The starting design is a 90-residue helical minibinder directed at a cold-shock domain (CSD) protein from Bradyrhizobium. All structures and binding outcomes described here come from computation, not from measurement.

Target sequence: MIASGRVSWFKLDKKFGFVELGEGLGDAFLHVSVLKAAGYVTLPGGTTIRVRLETQADRRRVVEIIEIDTSTALEGEPEPIKRKNAE

Starting design: SEAADKAAAKRIMIHVKPVMRKEVEQNLKAGKTLESTEINVLHAAAAKAMRKTKNKRVIKIAMLMAGDFWEELKPDVKKKLKAMGGQNNQ

Predicted starting complex, target first:
Amino acid sequence: MIASGRVSWFKLDKKFGFVELGEGLGDAFLHVSVLKAAGYVTLPGGTTIRVRLETQADRRRVVEIIEIDTSTALEGEPEPIKRKNAE
Amino acid sequence: SEAADKAAAKRIMIHVKPVMRKEVEQNLKAGKTLESTEINVLHAAAAKAMRKTKNKRVIKIAMLMAGDFWEELKPDVKKKLKAMGGQNNQ
Repeated sequence: MIASGRVSWFKLDKKFGFVELGEGLGDAFLHVSVLKAAGYVTLPGGTTIRVRLETQADRRRVVEIIEIDTSTALEGEPEPIKRKNAE
Repeated sequence: SEAADKAAAKRIMIHVKPVMRKEVEQNLKAGKTLESTEINVLHAAAAKAMRKTKNKRVIKIAMLMAGDFWEELKPDVKKKLKAMGGQNNQ
């Protein structure tokens, strides 16, 4: 399933965070491995994203990030950190 | 208050820790990698915490505690995965 949402929070030292989904879909678990695949180390809270979800039982997690828009990041959040591997 | 939220999160962890241990056991039996086990264990913790409360502040604190608990479990999980299949996943 593909959905739009915002990063609720992400803690790099914990290696995970959550995405708040729109339309009353609730929250989805976001592991650092998915950020790494999208070329990021971390993302600030409030970042708008478009994601592919997997639901197992009643658990939702992000399996792929399709689009990222950091211009919606909440005030006071640190800058996004991008990976430098390809450059 | 912050102290009340932390106390609520501690109470929720009484229910979350057994779910995390059960998920570890299931992933070991299934021969999952360490990374897959970490994802599944933390995801199961999140699902349990969200069933116990709708308070997002409390859920976040509980999940930070769950992350710490996973770090306590991880050395034994690594040892068991290595012994079971000779897998080289890190």

The binder lays its second and third helices across the target's strands. Binder residues L42, H43, A46, K60, M63 and L64 cover an aromatic patch formed by the target's W9, F16, F18 and F29. Salt bridges surround it, joining binder K56 to target E20 and D27, binder R51 to target D58, binder D68 to target K14, and binder E23, in helix 1, to target R59. This is the initial working design.

## Design 1: N40W+K60W

Binder N40, in helix 2, grazes target R59 and R61, while binder K60, in helix 3, rests against target W9. Replacing both with tryptophan is predicted to weaken binding greatly. No reliable bound arrangement emerges. The large rings may be hard to accommodate, but neither can be blamed individually, and both are discarded.

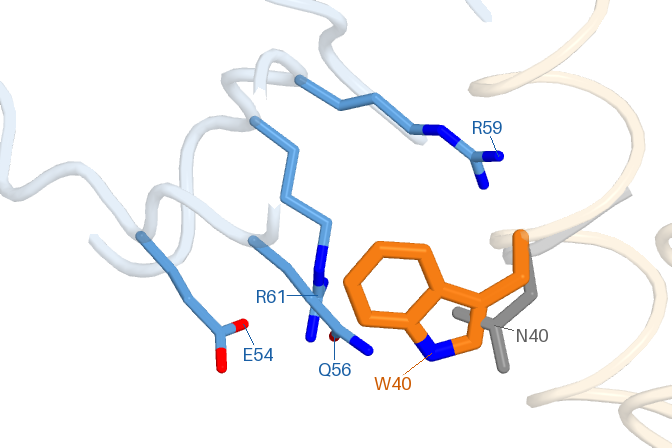
N40W near target E54, Q56, R59 and R61, with the old side chain gray, the new one orange and target residues blue. Throughout, dashed lines are the polar contacts of just the one model drawn; the text counts only contacts that most of the models share.

## Design 2: E35D+L64Q

Binder E35, in helix 2, brushes target S33, and binder L64, in helix 3, lies against target W9 and K14. The pair comes out far behind in the prediction and is dropped. D35 has no lasting contact, and Q64 meets target K11 and K14 but leaves W9. Binder E38 also loses its hydrogen bond to target H31, and binder K56 its bridge to target D27. Uncovering the tryptophan may contribute, though the replacements are not separated.

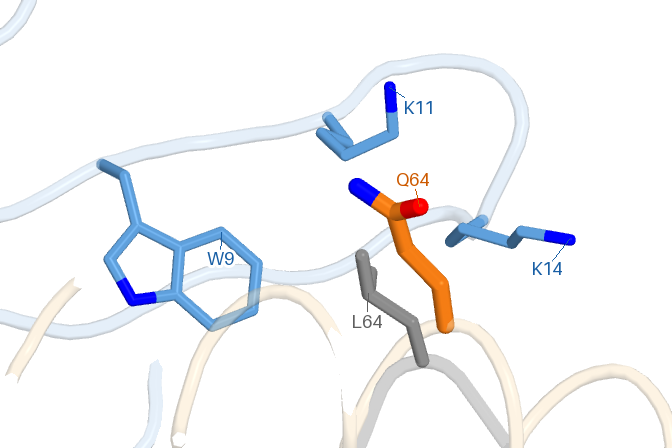
L64Q beside target W9, K11 and K14.

## Design 3: M50Q+K54P

Binder M50, in helix 2, contacts target D27, while binder K54 sits in a loop with no regular partner. Predicted affinity increases, and both replacements enter the working design. Q50 only skims target F18 and D27, P54 stays unengaged, and binder E38 gains a salt bridge to target K15. A polar amide may suit the acidic neighbor, or proline may stiffen the loop; either could account for the gain.

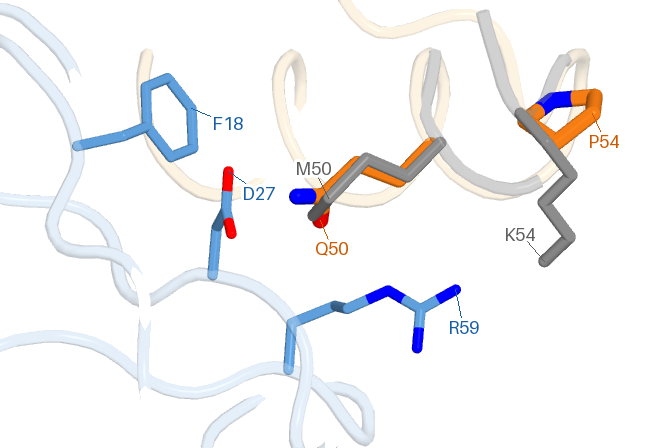
M50Q+K54P with target F18, D27 and R59.

## Design 4: E35P

Binder E35 now makes glancing contact with target H31 and S33. With proline here, the design underperforms badly in silico and cannot be placed on the target with confidence. Proline lacks a backbone amide hydrogen and may distort this part of helix 2. Glutamate stays.

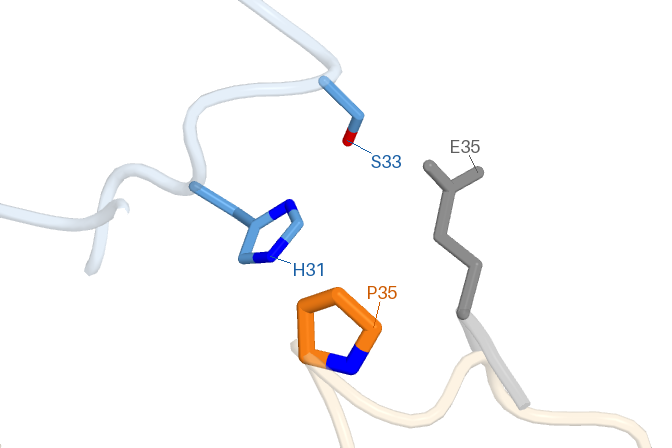
E35P laid onto the earlier design's pose, near target H31 and S33.

## Design 5: K56V

In helix 3, binder K56 pairs with the target's acidic E20 and D27. Predicted affinity decreases sharply, so lysine is kept. Valine finds no stable partner, and the bridge from binder E38 to target K15 also disappears. The likely reason is that a short, neutral side chain can neither reach the acids nor balance their charge.

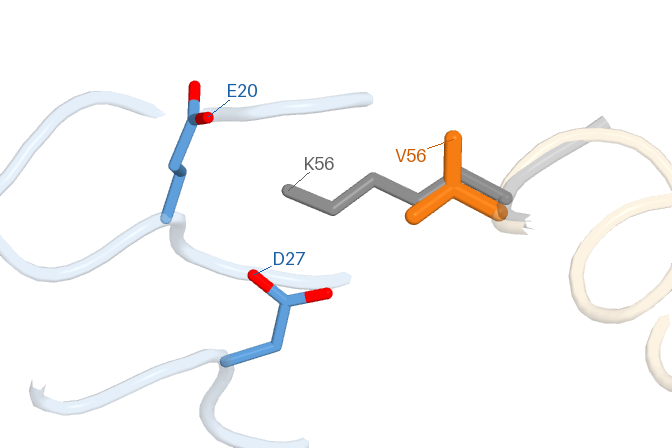
K56V opposite target E20 and D27.

## Design 6: E38F

Binder E38, in helix 2, bridges to target K15 and hydrogen-bonds to target H31. Phenylalanine is predicted to weaken binding and is not adopted. Its ring touches the same residues without those polar bonds. Binder E35 gains packing with target H31 and a hydrogen bond to target S33, while binder A47 loses target R59. Apparently the new contacts do not make up for the carboxylate.

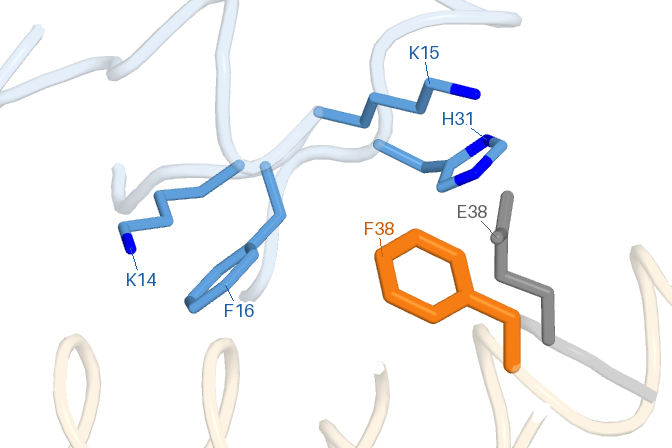
E38F among target K14, K15, F16 and H31.

## Design 7: M63L

Binder M63, in helix 3, nestles among target W9, F16 and F18. Leucine comes out behind in the prediction, and methionine remains. L63 reaches the same rings and binder L64 picks up target K11, but binder E38 loses its bridge to target K15. The local contacts do not explain the result; perhaps flexible, unbranched methionine fits the rings more comfortably.

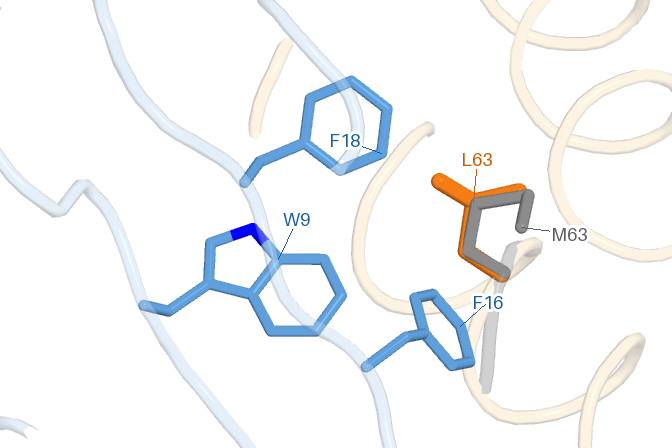
M63L against target W9, F16 and F18.

## Design 8: A47K

Binder A47, in helix 2, sits against target R59. Predicted affinity is essentially unchanged with lysine, and the working design keeps alanine. K47 retains that contact and adds a hydrogen bond to target Q56, but binder R51 now lies near the similarly charged target R59. Attraction and repulsion may roughly cancel.

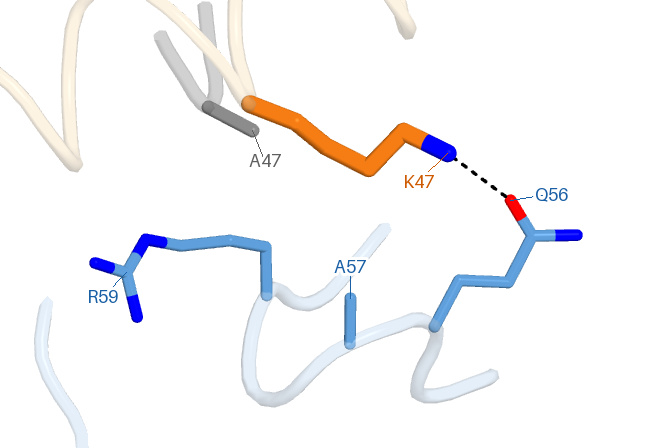
A47K beside target Q56, A57 and R59.

## Design 9: R51V+L64F

Binder R51, in helix 2, forms a salt bridge with target D58, and binder L64 covers target W9 and K14. This design underperforms by a wide margin in silico and is set aside. Its placement is too uncertain to assign contacts. Valine cannot form the salt bridge, a plausible cost, but the larger ring at position 64 may also contribute.

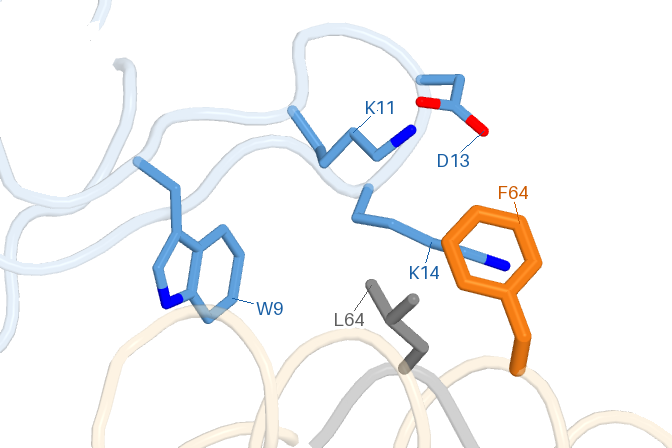
L64F laid onto the earlier design's pose, near target W9, K11, D13 and K14.

## Design 10: L42G

Binder L42, in helix 2, presses against target F16 and F29. Removing its side chain is predicted to strengthen binding, and G42 is carried forward. Glycine scarcely reaches target F29, but binder A46 now packs against that ring, and binder Q50 hydrogen-bonds to the backbone of target D27. Leucine may have acted as a spacer, making its own contacts while keeping the rest of the helix from settling.

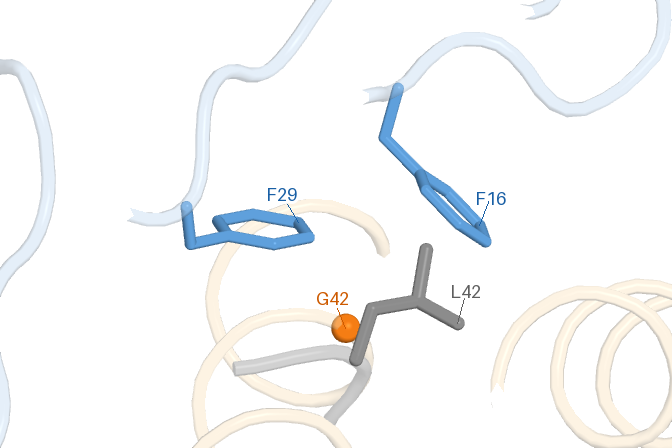
L42G facing target F16 and F29.

## Design 11: L64V

Binder L64 still lies against target W9 and K14. Shortening it to valine decreases predicted affinity, so leucine stays. V64 contacts target K11 and K14 but misses W9, and binder Q50 loses its hydrogen bond to target D27. Valine probably lacks the reach to cover the tryptophan, and it is also less suited to a helix.

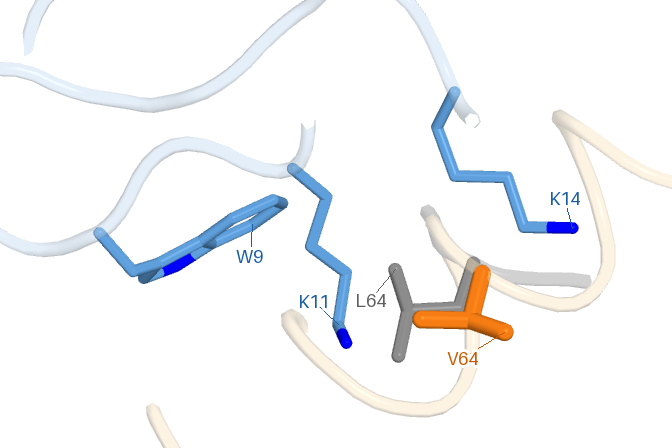
L64V near target W9, K11 and K14.

## Design 12: H43F

In the working design, binder H43, in helix 2, contacts target F29 and R61. Phenylalanine comes out ahead in the prediction and is adopted. It keeps those partners and adds target Q56, R59 and R60. Binder R51 also gains a hydrogen bond to the backbone of target A57 and packs against target R59. The larger, nonpolar ring likely fits more snugly between the target's phenylalanine and its long arginine side chains.

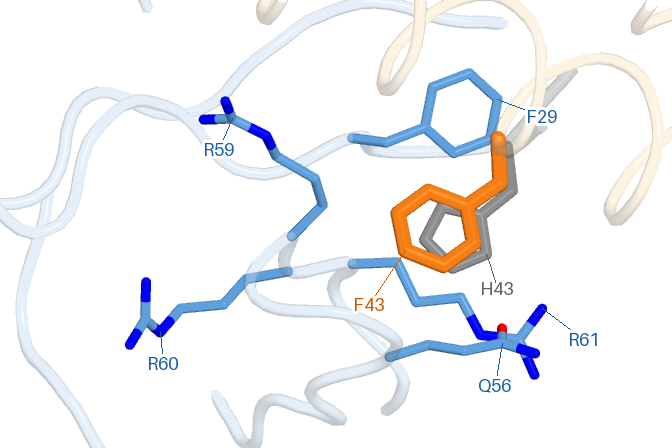
H43F among target F29, Q56, R59, R60 and R61.

## Design 13: F43I+K60L

Binder F43 occupies the site lined by target F29, Q56 and R59 to R61, while binder K60 leans on target W9. Predicted affinity decreases steeply, and neither replacement is kept. There is no dependable model of the complex. Isoleucine may be a poor substitute for a flat ring, but its effect cannot be separated from that of K60L.

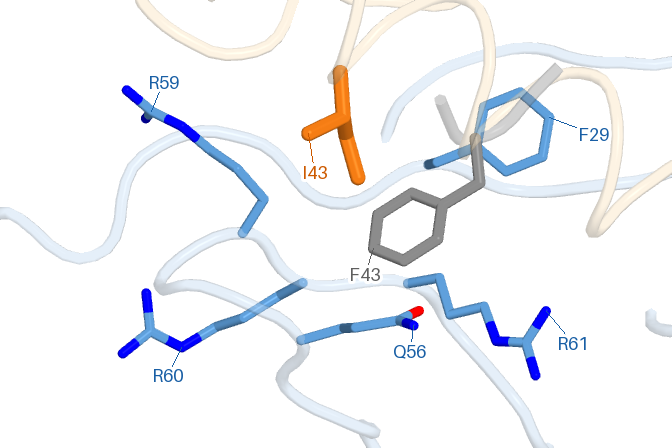
F43I laid onto the earlier design's pose, with target F29, Q56, R59, R60 and R61.

## Design 14: N40A

Binder N40 now hydrogen-bonds to target R61. Alanine comes out about level in the prediction, so the working design is unchanged. A40 makes no persistent contact, while binder I39 gains packing against target R61. The hydrogen bond may be worth little, or the neighbor may compensate for it.

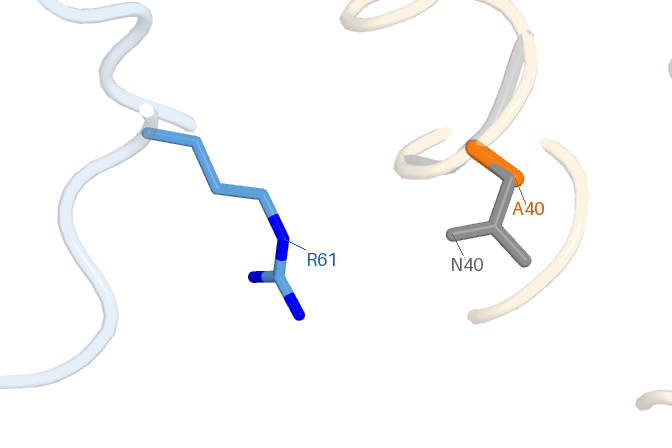
N40A beside target R61.

## Design 15: G42Y

Binder G42 makes only faint contact with target F29. Tyrosine here is predicted to weaken binding substantially, and glycine is retained. Y42 packs against target F16 and F29, as leucine did. However, binder E38 loses its bridge to target K15, binder A46 its contact with target F29, and binder Q50 its hydrogen bond to target D27. Both large residues fit the idea that bulk here props the helix away.

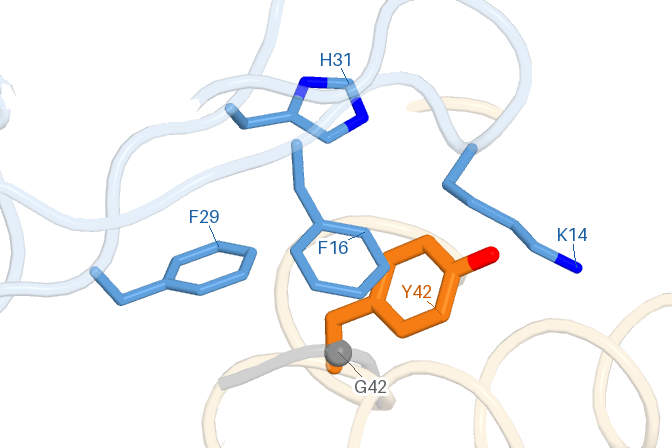
G42Y near target K14, F16, F29 and H31.

## Design 16: E38Q+L64F

Binder E38 engages target K15 and H31 through polar bonds, and binder L64 rests on target W9 and K14. The combination underperforms in silico and is not carried forward. Q38 merely brushes target K14, K15 and H31, while F64 contacts target W9, K11 and K14. Binder I59 gains target F18, and binder K74 no longer sits near the like charge of target K15. Losing the carboxylate is a plausible cause, as with E38F, but is not isolated here.

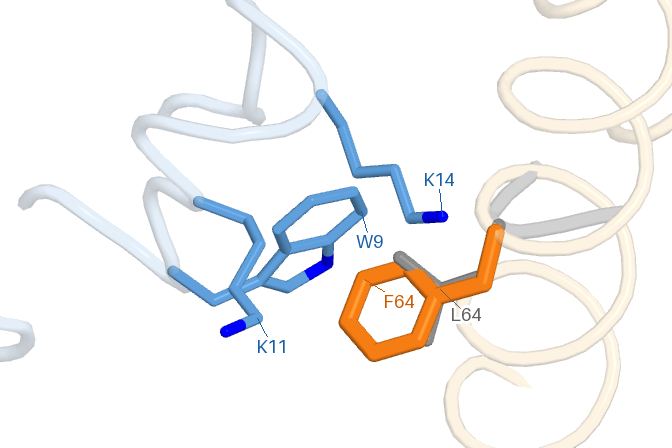
L64F against target W9, K11 and K14.

## The resulting design

The best design overall is design 12, which carries L42G+H43F+M50Q+K54P. It comes out far ahead of the start in the prediction, with a confidently modelled interface.

Final sequence: SEAADKAAAKRIMIHVKPVMRKEVEQNLKAGKTLESTEINVGFAAAAKAQRKTPNKRVIKIAMLMAGDFWEELKPDVKKKLKAMGGQNNQ

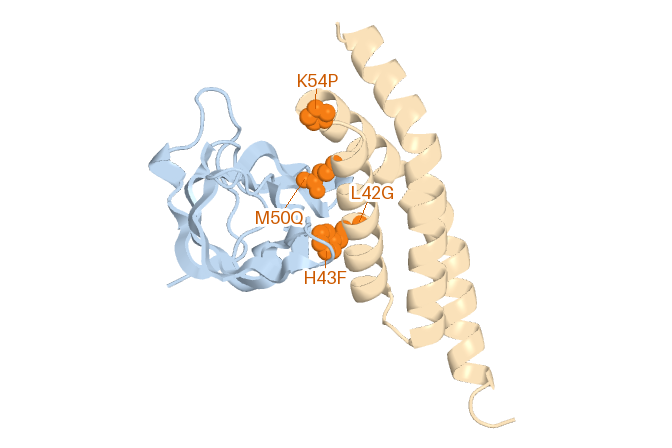
The whole final complex, with the target pale blue, the binder pale orange and the side chains that differ from the start as orange spheres.

## What this target wants from a binder

The predictions favor close, mostly nonpolar packing over the target's aromatic patch. On binder helix 2, that means phenylalanine at 43 and glycine at 42, which appears to let A46 reach target F29. On helix 3, methionine is preferred to leucine at 63, and leucine to valine at 64, with both preferred residues touching target W9.

Around the patch, the predictions favor complementary charges, most clearly binder K56 against target E20 and D27, and binder E38 against target K15 and H31. Binder R51 and K60 also make contacts, but their importance is less certain because they change only in pairs. Likewise, Q50 and P54 are favored only as a combination. Binder positions 40 and 47 tolerate alanine and lysine, respectively, without gain.

The changes to avoid in the binder are bulk at 42, proline at 35, and hydrophobic replacements for the charges at 38 and 56. A side chain is best judged by the whole modelled interface, since the contacts it makes can cost others elsewhere.